Interviewer: The target is an archaeal VapC family toxin from a type II toxin-antitoxin system.

Target sequence: MYFIDSSIFLELYLMQDKWEDCEVLFQKIADSKLTAACSDFLIYSSIIVMETRAKEIERIKKFLVMIENLGGLRIIRPGLEEWKNATKTMKEENLDFDDALVISCMKANNIRDLISFDRHFDKVKEIRRIEPRGVL

Starting nanobody, numbered sequentially along the chain: QVKLEESGGGLVQAGRSLRLSCAASEHTDSPEYMGWFRQAPGKERESVAVINWNGDRTSYADSVKGRFTISRDNAKKTLYLQMNSLKPEDTAVYYCAANDLLRFGFDSWGQGTQVTVSS

Predicted starting complex, target first:
Amino acid sequence: MYFIDSSIFLELYLMQDKWEDCEVLFQKIADSKLTAACSDFLIYSSIIVMETRAKEIERIKKFLVMIENLGGLRIIRPGLEEWKNATKTMKEENLDFDDALVISCMKANNIRDLISFDRHFDKVKEIRRIEPRGVL
Amino acid sequence: QVKLEESGGGLVQAGRSLRLSCAASEHTDSPEYMGWFRQAPGKERESVAVINWNGDRTSYADSVKGRFTISRDNAKKTLYLQMNSLKPEDTAVYYCAANDLLRFGFDSWGQGTQVTVSS
Repeated sequence: MYFIDSSIFLELYLMQDKWEDCEVLFQKIADSKLTAACSDFLIYSSIIVMETRAKEIERIKKFLVMIENLGGLRIIRPGLEEWKNATKTMKEENLDFDDALVISCMKANNIRDLISFDRHFDKVKEIRRIEPRGVL
Repeated sequence: QVKLEESGGGLVQAGRSLRLSCAASEHTDSPEYMGWFRQAPGKERESVAVINWNGDRTSYADSVKGRFTISRDNAKKTLYLQMNSLKPEDTAVYYCAANDLLRFGFDSWGQGTQVTVSS
């Protein structure tokens, strides 16, 4: 099982350089050929970035429909304990809260593989960061 | 559900220009991505250019960079391809396609318009 951060959603929706790899990845998740997880706060983060870029309600609606159609995607909702644990990770790994919460959420769910373009995760020894091409 | 209709193809001399248009009809939302693809006789269909919803991101095949420009007008629901400095190698059927990111991949296609570039 893989954990997906917001950089993967945004790579596709903002048509960044590696958007095609992300589309193939999401197709596999949609078909349940690959099982993945993300957290609700990452979906919120992605929406905020999209709103800042475009201020288009229809884009946000389409993104949410896409999320709903990802049959192999599990949405994890961290509780207050995961949030508290994130503050420990911030100190131990010198990460901001968002990145630390990703780590806290992954640990609470026994997920070690992170699909992300964010190299800040490379310093976290318990996590293996993989880009979409490495999973295809 | 969305219907795509290309226009603007034809016969043109090498070094000249053409502008292709694609009208989108019978859809309620603008597709997230739109693109132009082409297929020469006996060859596989290839991507020519892709544009995102608001037009701030574009992608081009190496063979057309600097010569072709993709654009879209969401108010008119129309996609354009400006093809400059045409070469005989650009001869192909050109297809308009849409990807709404709900079913992943370009799954809505026009019927195509022939572009023929003579020496």

All structures and binding outcomes here are computed predictions, not assay measurements.

What does F104V do in the binder's CDR3?

Designer: F104 rests against target L12, E23, F26, Q27, A30, M66 and L70. Valine gives a predicted loss, and the mutant has no reliable pose. It probably fills too little of this largely hydrophobic patch to anchor the starting design, which remains our template.

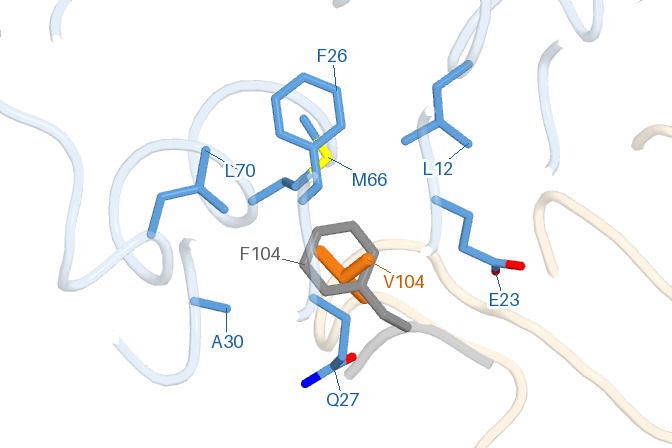
F104V near target F26, M66 and L70, with the old side chain gray, the new one orange and target residues blue. Only one of the repeated predictions is pictured each time, with dashes for its possible hydrogen bonds; the text follows the consensus of the predictions, so the two can differ.

Interviewer: And next door, G105R?

Designer: The glycine backbone hydrogen-bonds to target E23. The mutant is predicted to bind more tightly and becomes the template. Arginine only grazes target E23 and Q27, and binder Y33 loses a hydrogen bond to the backbone of target M15, so the contacts don't explain the gain.

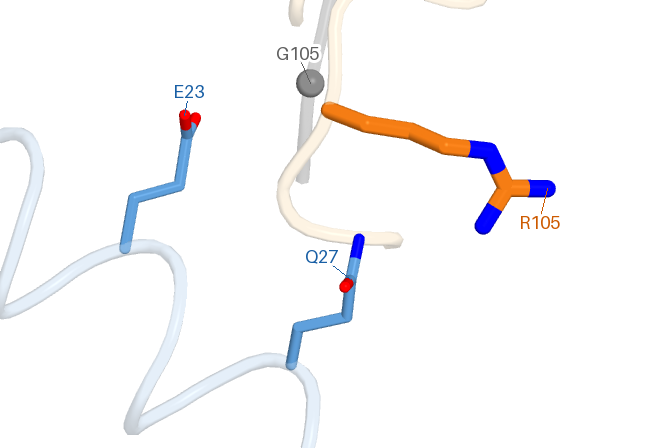
G105R beside target E23 and Q27.

Interviewer: What about Y33M/L102A?

Designer: Y33, in CDR1, touches target L12, M15 and W19 and hydrogen-bonds to the L12 backbone, while L102, in CDR3, touches target V65. The pair brings a predicted gain and is kept. M33 lies against target M15 and W19, and the A102 backbone bonds to target N69. Flexible methionine may suit that nonpolar surface, but neither change can be credited alone.

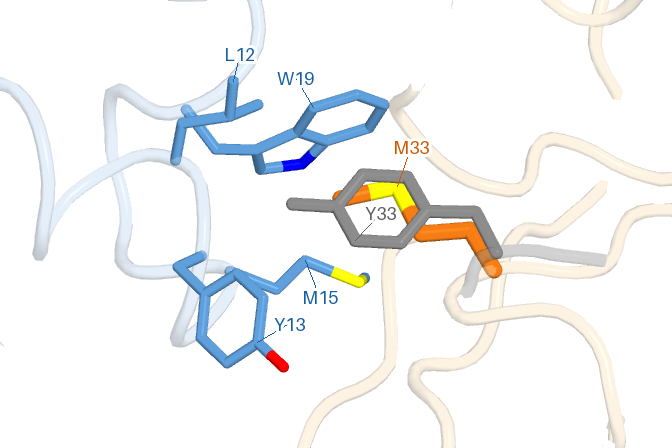
Y33M with target L12, Y13, M15 and W19.

Interviewer: How does V50T/S59T fare in CDR2?

Designer: V50 sits against target M15 and W19, which S59 only brushes. This mutant scores far below the template and cannot be placed with confidence. A hydroxyl at position 50 may be costly against nonpolar neighbors, though the two changes aren't separated.

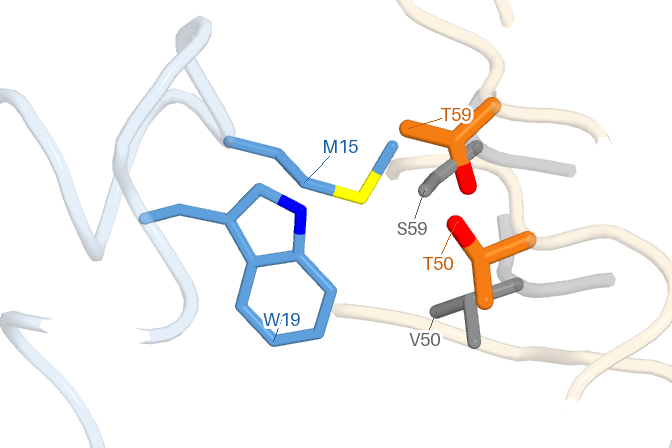
V50T/S59T near target M15 and W19.

Interviewer: What does F104V do on the present template?

Designer: Here F104 contacts target L12, F26, Q27, A30, M66 and L70, with a backbone hydrogen bond to Q27. Predicted binding is about unchanged, and phenylalanine stays. Valine keeps that bond and touches target E23, F26, Q27 and M66. The changes adopted so far may make the ring less necessary.

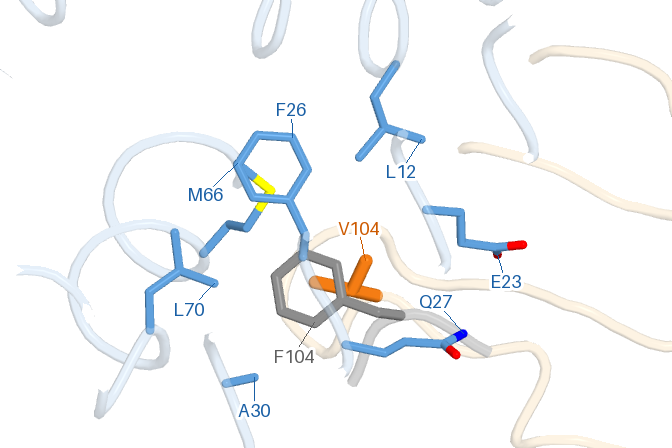
F104V among target E23, F26, Q27 and M66.

Interviewer: And N52A, in CDR2?

Designer: N52 leans on target M15. Alanine is computed to be unfavorable. It still reaches M15, so asparagine's shape or polar amide may supply something beyond that contact.

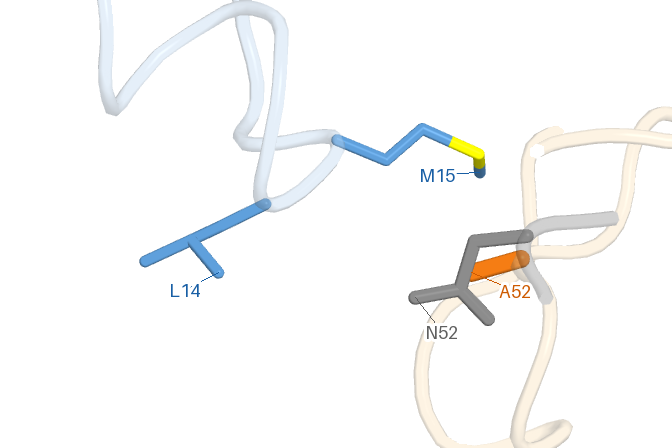
N52A beside target L14 and M15.

Interviewer: What happens with S30V in CDR1?

Designer: The S30 backbone hydrogen-bonds to target R59 and K62. The mutant scores about level with the template and isn't kept. Valine retains only the K62 bond. Since these are backbone interactions, the side chain may matter little.

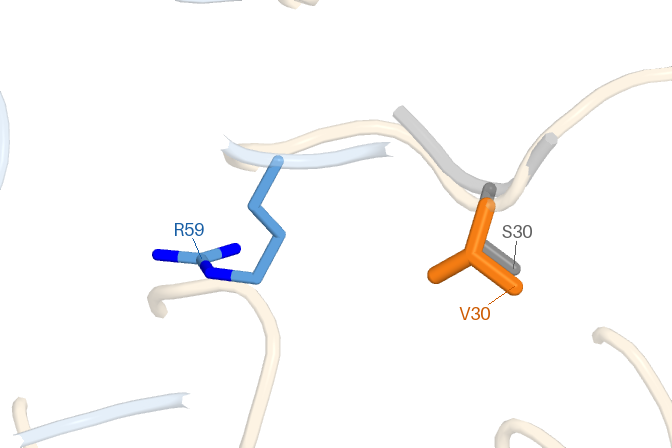
S30V near target R59.

Interviewer: What about F104K?

Designer: The ring being replaced covers the patch around target F26, M66 and L70. Lysine brings a large predicted loss, with no dependable pose. Burying a charge among those hydrophobic side chains is the likely cost.

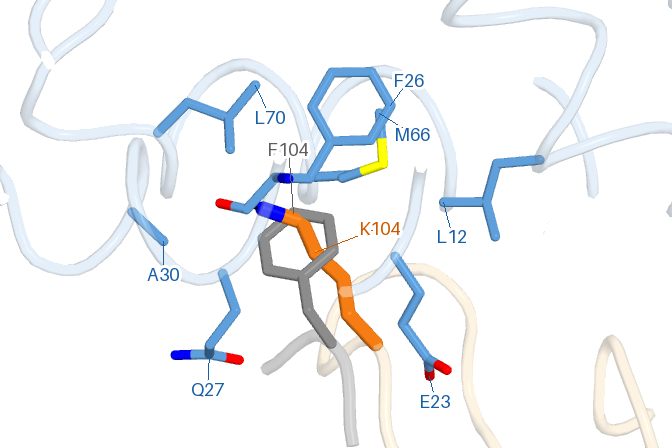
F104K with target F26, A30, M66 and L70.

Interviewer: How about N99H, in CDR3?

Designer: N99 hydrogen-bonds to target E23. Histidine scores above the template and is carried forward. It keeps that bond while contacts shift elsewhere: binder S30, R57 and L101 pick up target E58, Q16 and R59, respectively, and some others lapse, including binder F104's with target L12. The larger ring may seat the binder better while still satisfying the glutamate.

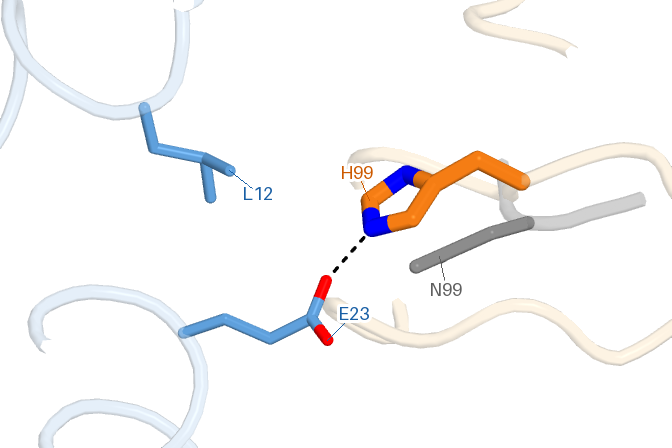
N99H beside target L12 and E23.

Interviewer: What does N52G do?

Designer: In this template, N52 touches target M15 and hydrogen-bonds to the backbone of target L14. The mutant is predicted to bind far more weakly. Glycine loses the bond and scarcely reaches M15, and binder L101 loses target R59 and F63. Removing the side chain probably loosens CDR2.

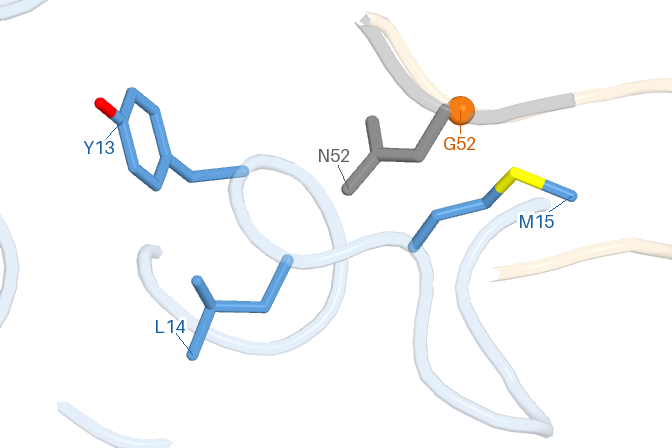
N52G near target Y13, L14 and M15.

Interviewer: And F106S, in CDR3?

Designer: F106 lies against target W19. Serine is computed to be strongly unfavorable, and no trustworthy pose emerges. A small polar group presumably cannot replace an aromatic ring against tryptophan.

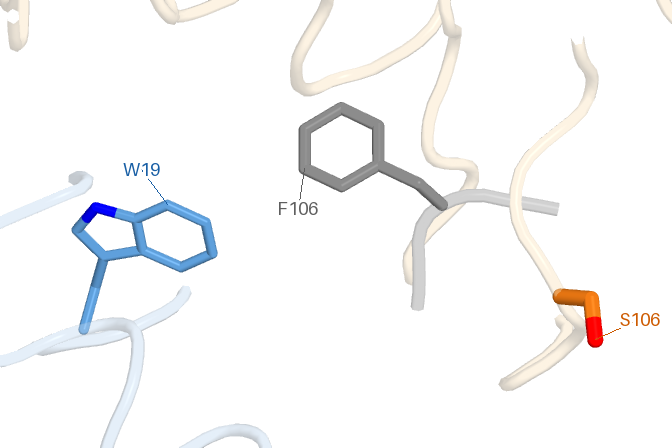
F106S beside target W19, with the mutant laid onto the earlier design's pose.

Interviewer: What about N52V?

Designer: N52 has its contact with target M15 and its bond to the target L14 backbone. Valine scores far below the template. It touches M15 but cannot make the bond. With alanine and glycine also predicted losses, the amide appears to be what this position needs.

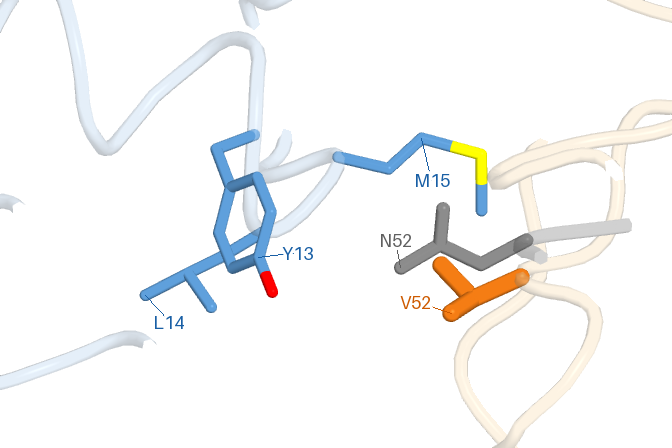
N52V with target Y13, L14 and M15.

Interviewer: How does P31S/A102M turn out?

Designer: P31, in CDR1, only skims target R59, while A102 touches target V65 and bonds through its backbone to target N69. The result is a large predicted loss. S31 gains a backbone bond to R59, and M102 keeps V65 but loses N69. Binder D29 gains a salt bridge to target K62, but those from binder E32 to target R59 and binder D100 to K62 disappear. Either losing proline's rigidity or adding bulk at 102 could be responsible.

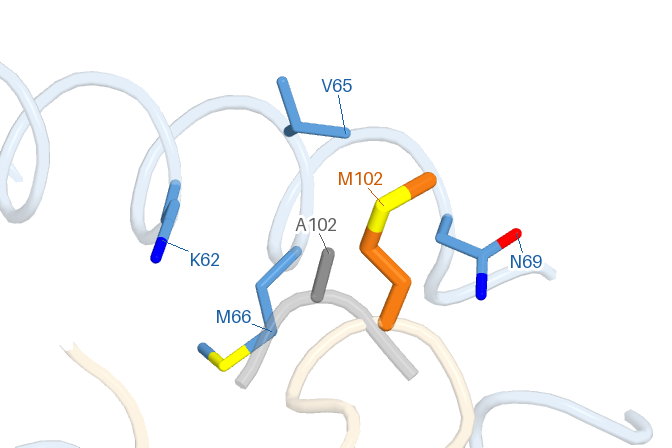
A102M among target K62, V65, M66 and N69.

Interviewer: And F104T?

Designer: F104 now contacts target F26, Q27, A30, M66, N69 and L70. With threonine, the nanobody is predicted to bind more weakly. The backbone bond to Q27 survives, but packing shrinks to F26 and M66. A small, polar side chain probably suits this patch poorly.

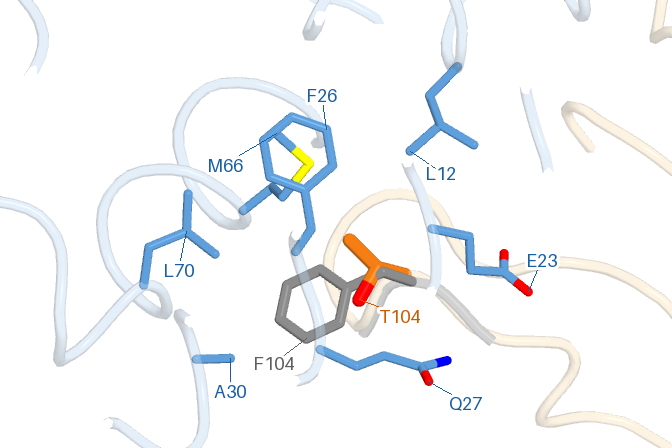
F104T near target F26, Q27 and M66.

Interviewer: What does E32Y do in CDR1?

Designer: E32 forms salt bridges with target R59 and K62. The change is computed to be highly unfavorable. Tyrosine instead touches target Y13 and bonds to the backbones of target L12 and Y13, while binder D100 also loses its bridge to K62. The new contacts apparently cannot repay the lost charge pairing.

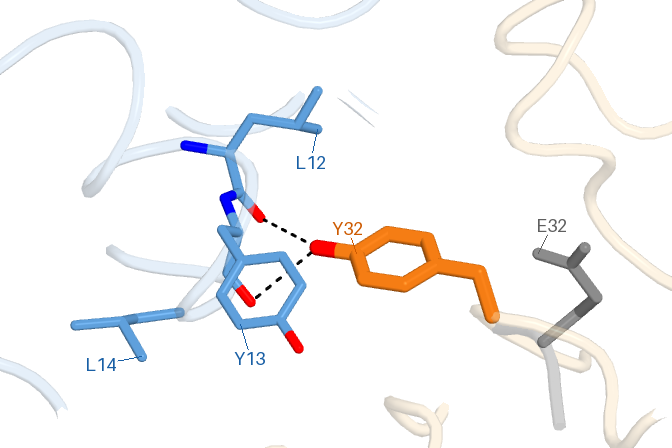
E32Y near target L12, Y13 and L14, with the old binder laid onto the new pose.

Interviewer: And F104V, with H99 in place?

Designer: F104 spans the same patch, including target A30, N69 and L70. There is essentially no predicted difference, so the template stands. Valine touches target E23, F26, Q27 and M66 and keeps the backbone bond to Q27. Since similarly sized threonine is a predicted loss, nonpolar character seems to matter more than size in this template.

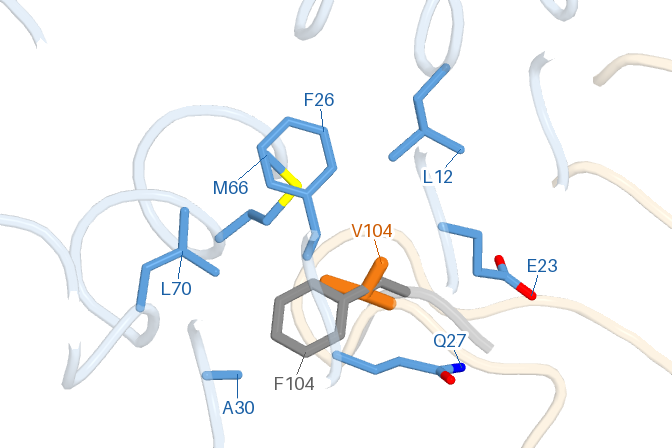
F104V with target E23, F26, Q27 and M66.

Interviewer: What about F104Y?

Designer: Phenylalanine meets target F26, M66, L70 and their neighbors. Tyrosine scores below it. All the ring's contacts remain, and a hydrogen bond to the backbone of target N69 is added. The contacts alone don't explain the loss, though stripping water from the hydroxyl may cost more than the bond returns.

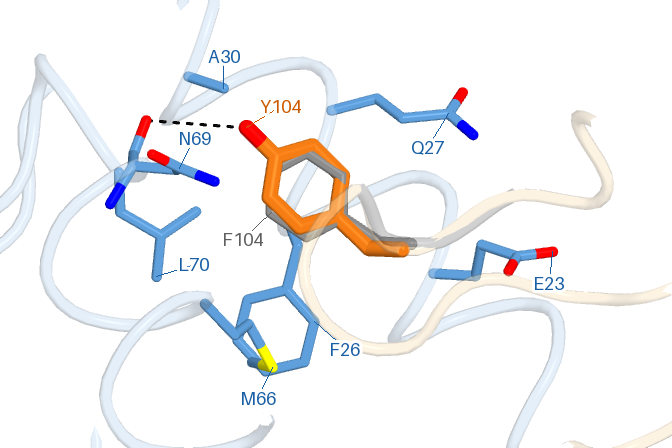
F104Y beside target F26, M66, N69 and L70.

Interviewer: How does M33I fare?

Designer: M33 nestles against target M15 and W19. Isoleucine gives a large predicted loss. It touches both, but contacts shift elsewhere, with binder D100 losing target K62 and binder L101 losing target R59. Its branched shape may nudge the binder into a poorer fit.

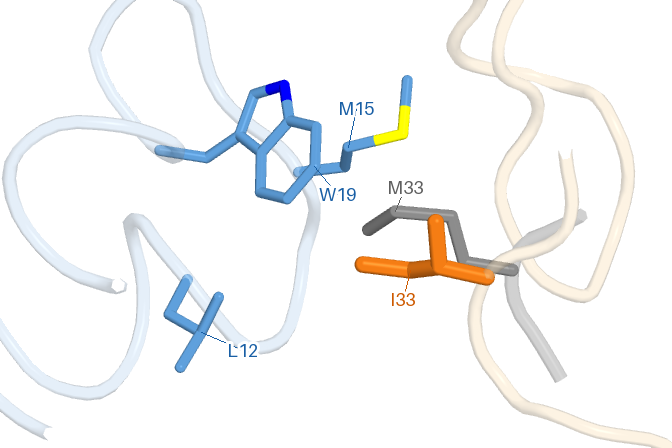
M33I near target L12, M15 and W19.

Interviewer: Which design comes out best overall?

Designer: The one carrying Y33M/N99H/L102A/G105R. It is predicted to bind far more tightly than the start, and its interface is modelled with confidence.

Final sequence: QVKLEESGGGLVQAGRSLRLSCAASEHTDSPEMMGWFRQAPGKERESVAVINWNGDRTSYADSVKGRFTISRDNAKKTLYLQMNSLKPEDTAVYYCAAHDLARFRFDSWGQGTQVTVSS

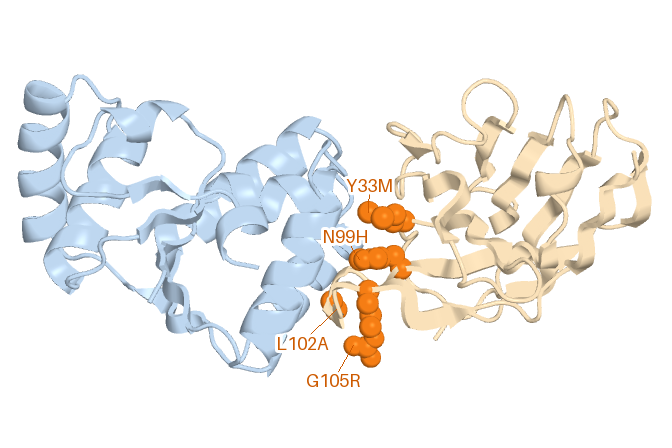
The whole final complex, with the target pale blue, the binder pale orange and side chains that differ from the start as orange spheres.

Interviewer: What does this target want from a binder?

Designer: The predictions favor nonpolar cover for target M15 and W19, supplied by binder M33, V50 and F106. They also favor a hydrophobic residue at binder 104 against target F26 and M66: phenylalanine, or valine in the later templates. Binder L101 packs broadly around target L12, Y13 and F63, while binder W53 and R57 meet target R59 and D17, respectively, though none of these three is varied.

Among polar contacts, they favor an acid at binder 32 facing target R59 and K62, asparagine at 52 for the target L14 backbone, and histidine at 99 for target E23. Binder R105 is favored for unclear reasons, and A102 is adopted only alongside M33.

The predictions argue against a charge or hydroxyl at binder 104, serine at 106, isoleucine at 33, tyrosine at 32, small nonpolar replacements at 52, and the pairs V50T/S59T and P31S/A102M. An added hydrogen bond does not by itself bring a predicted gain.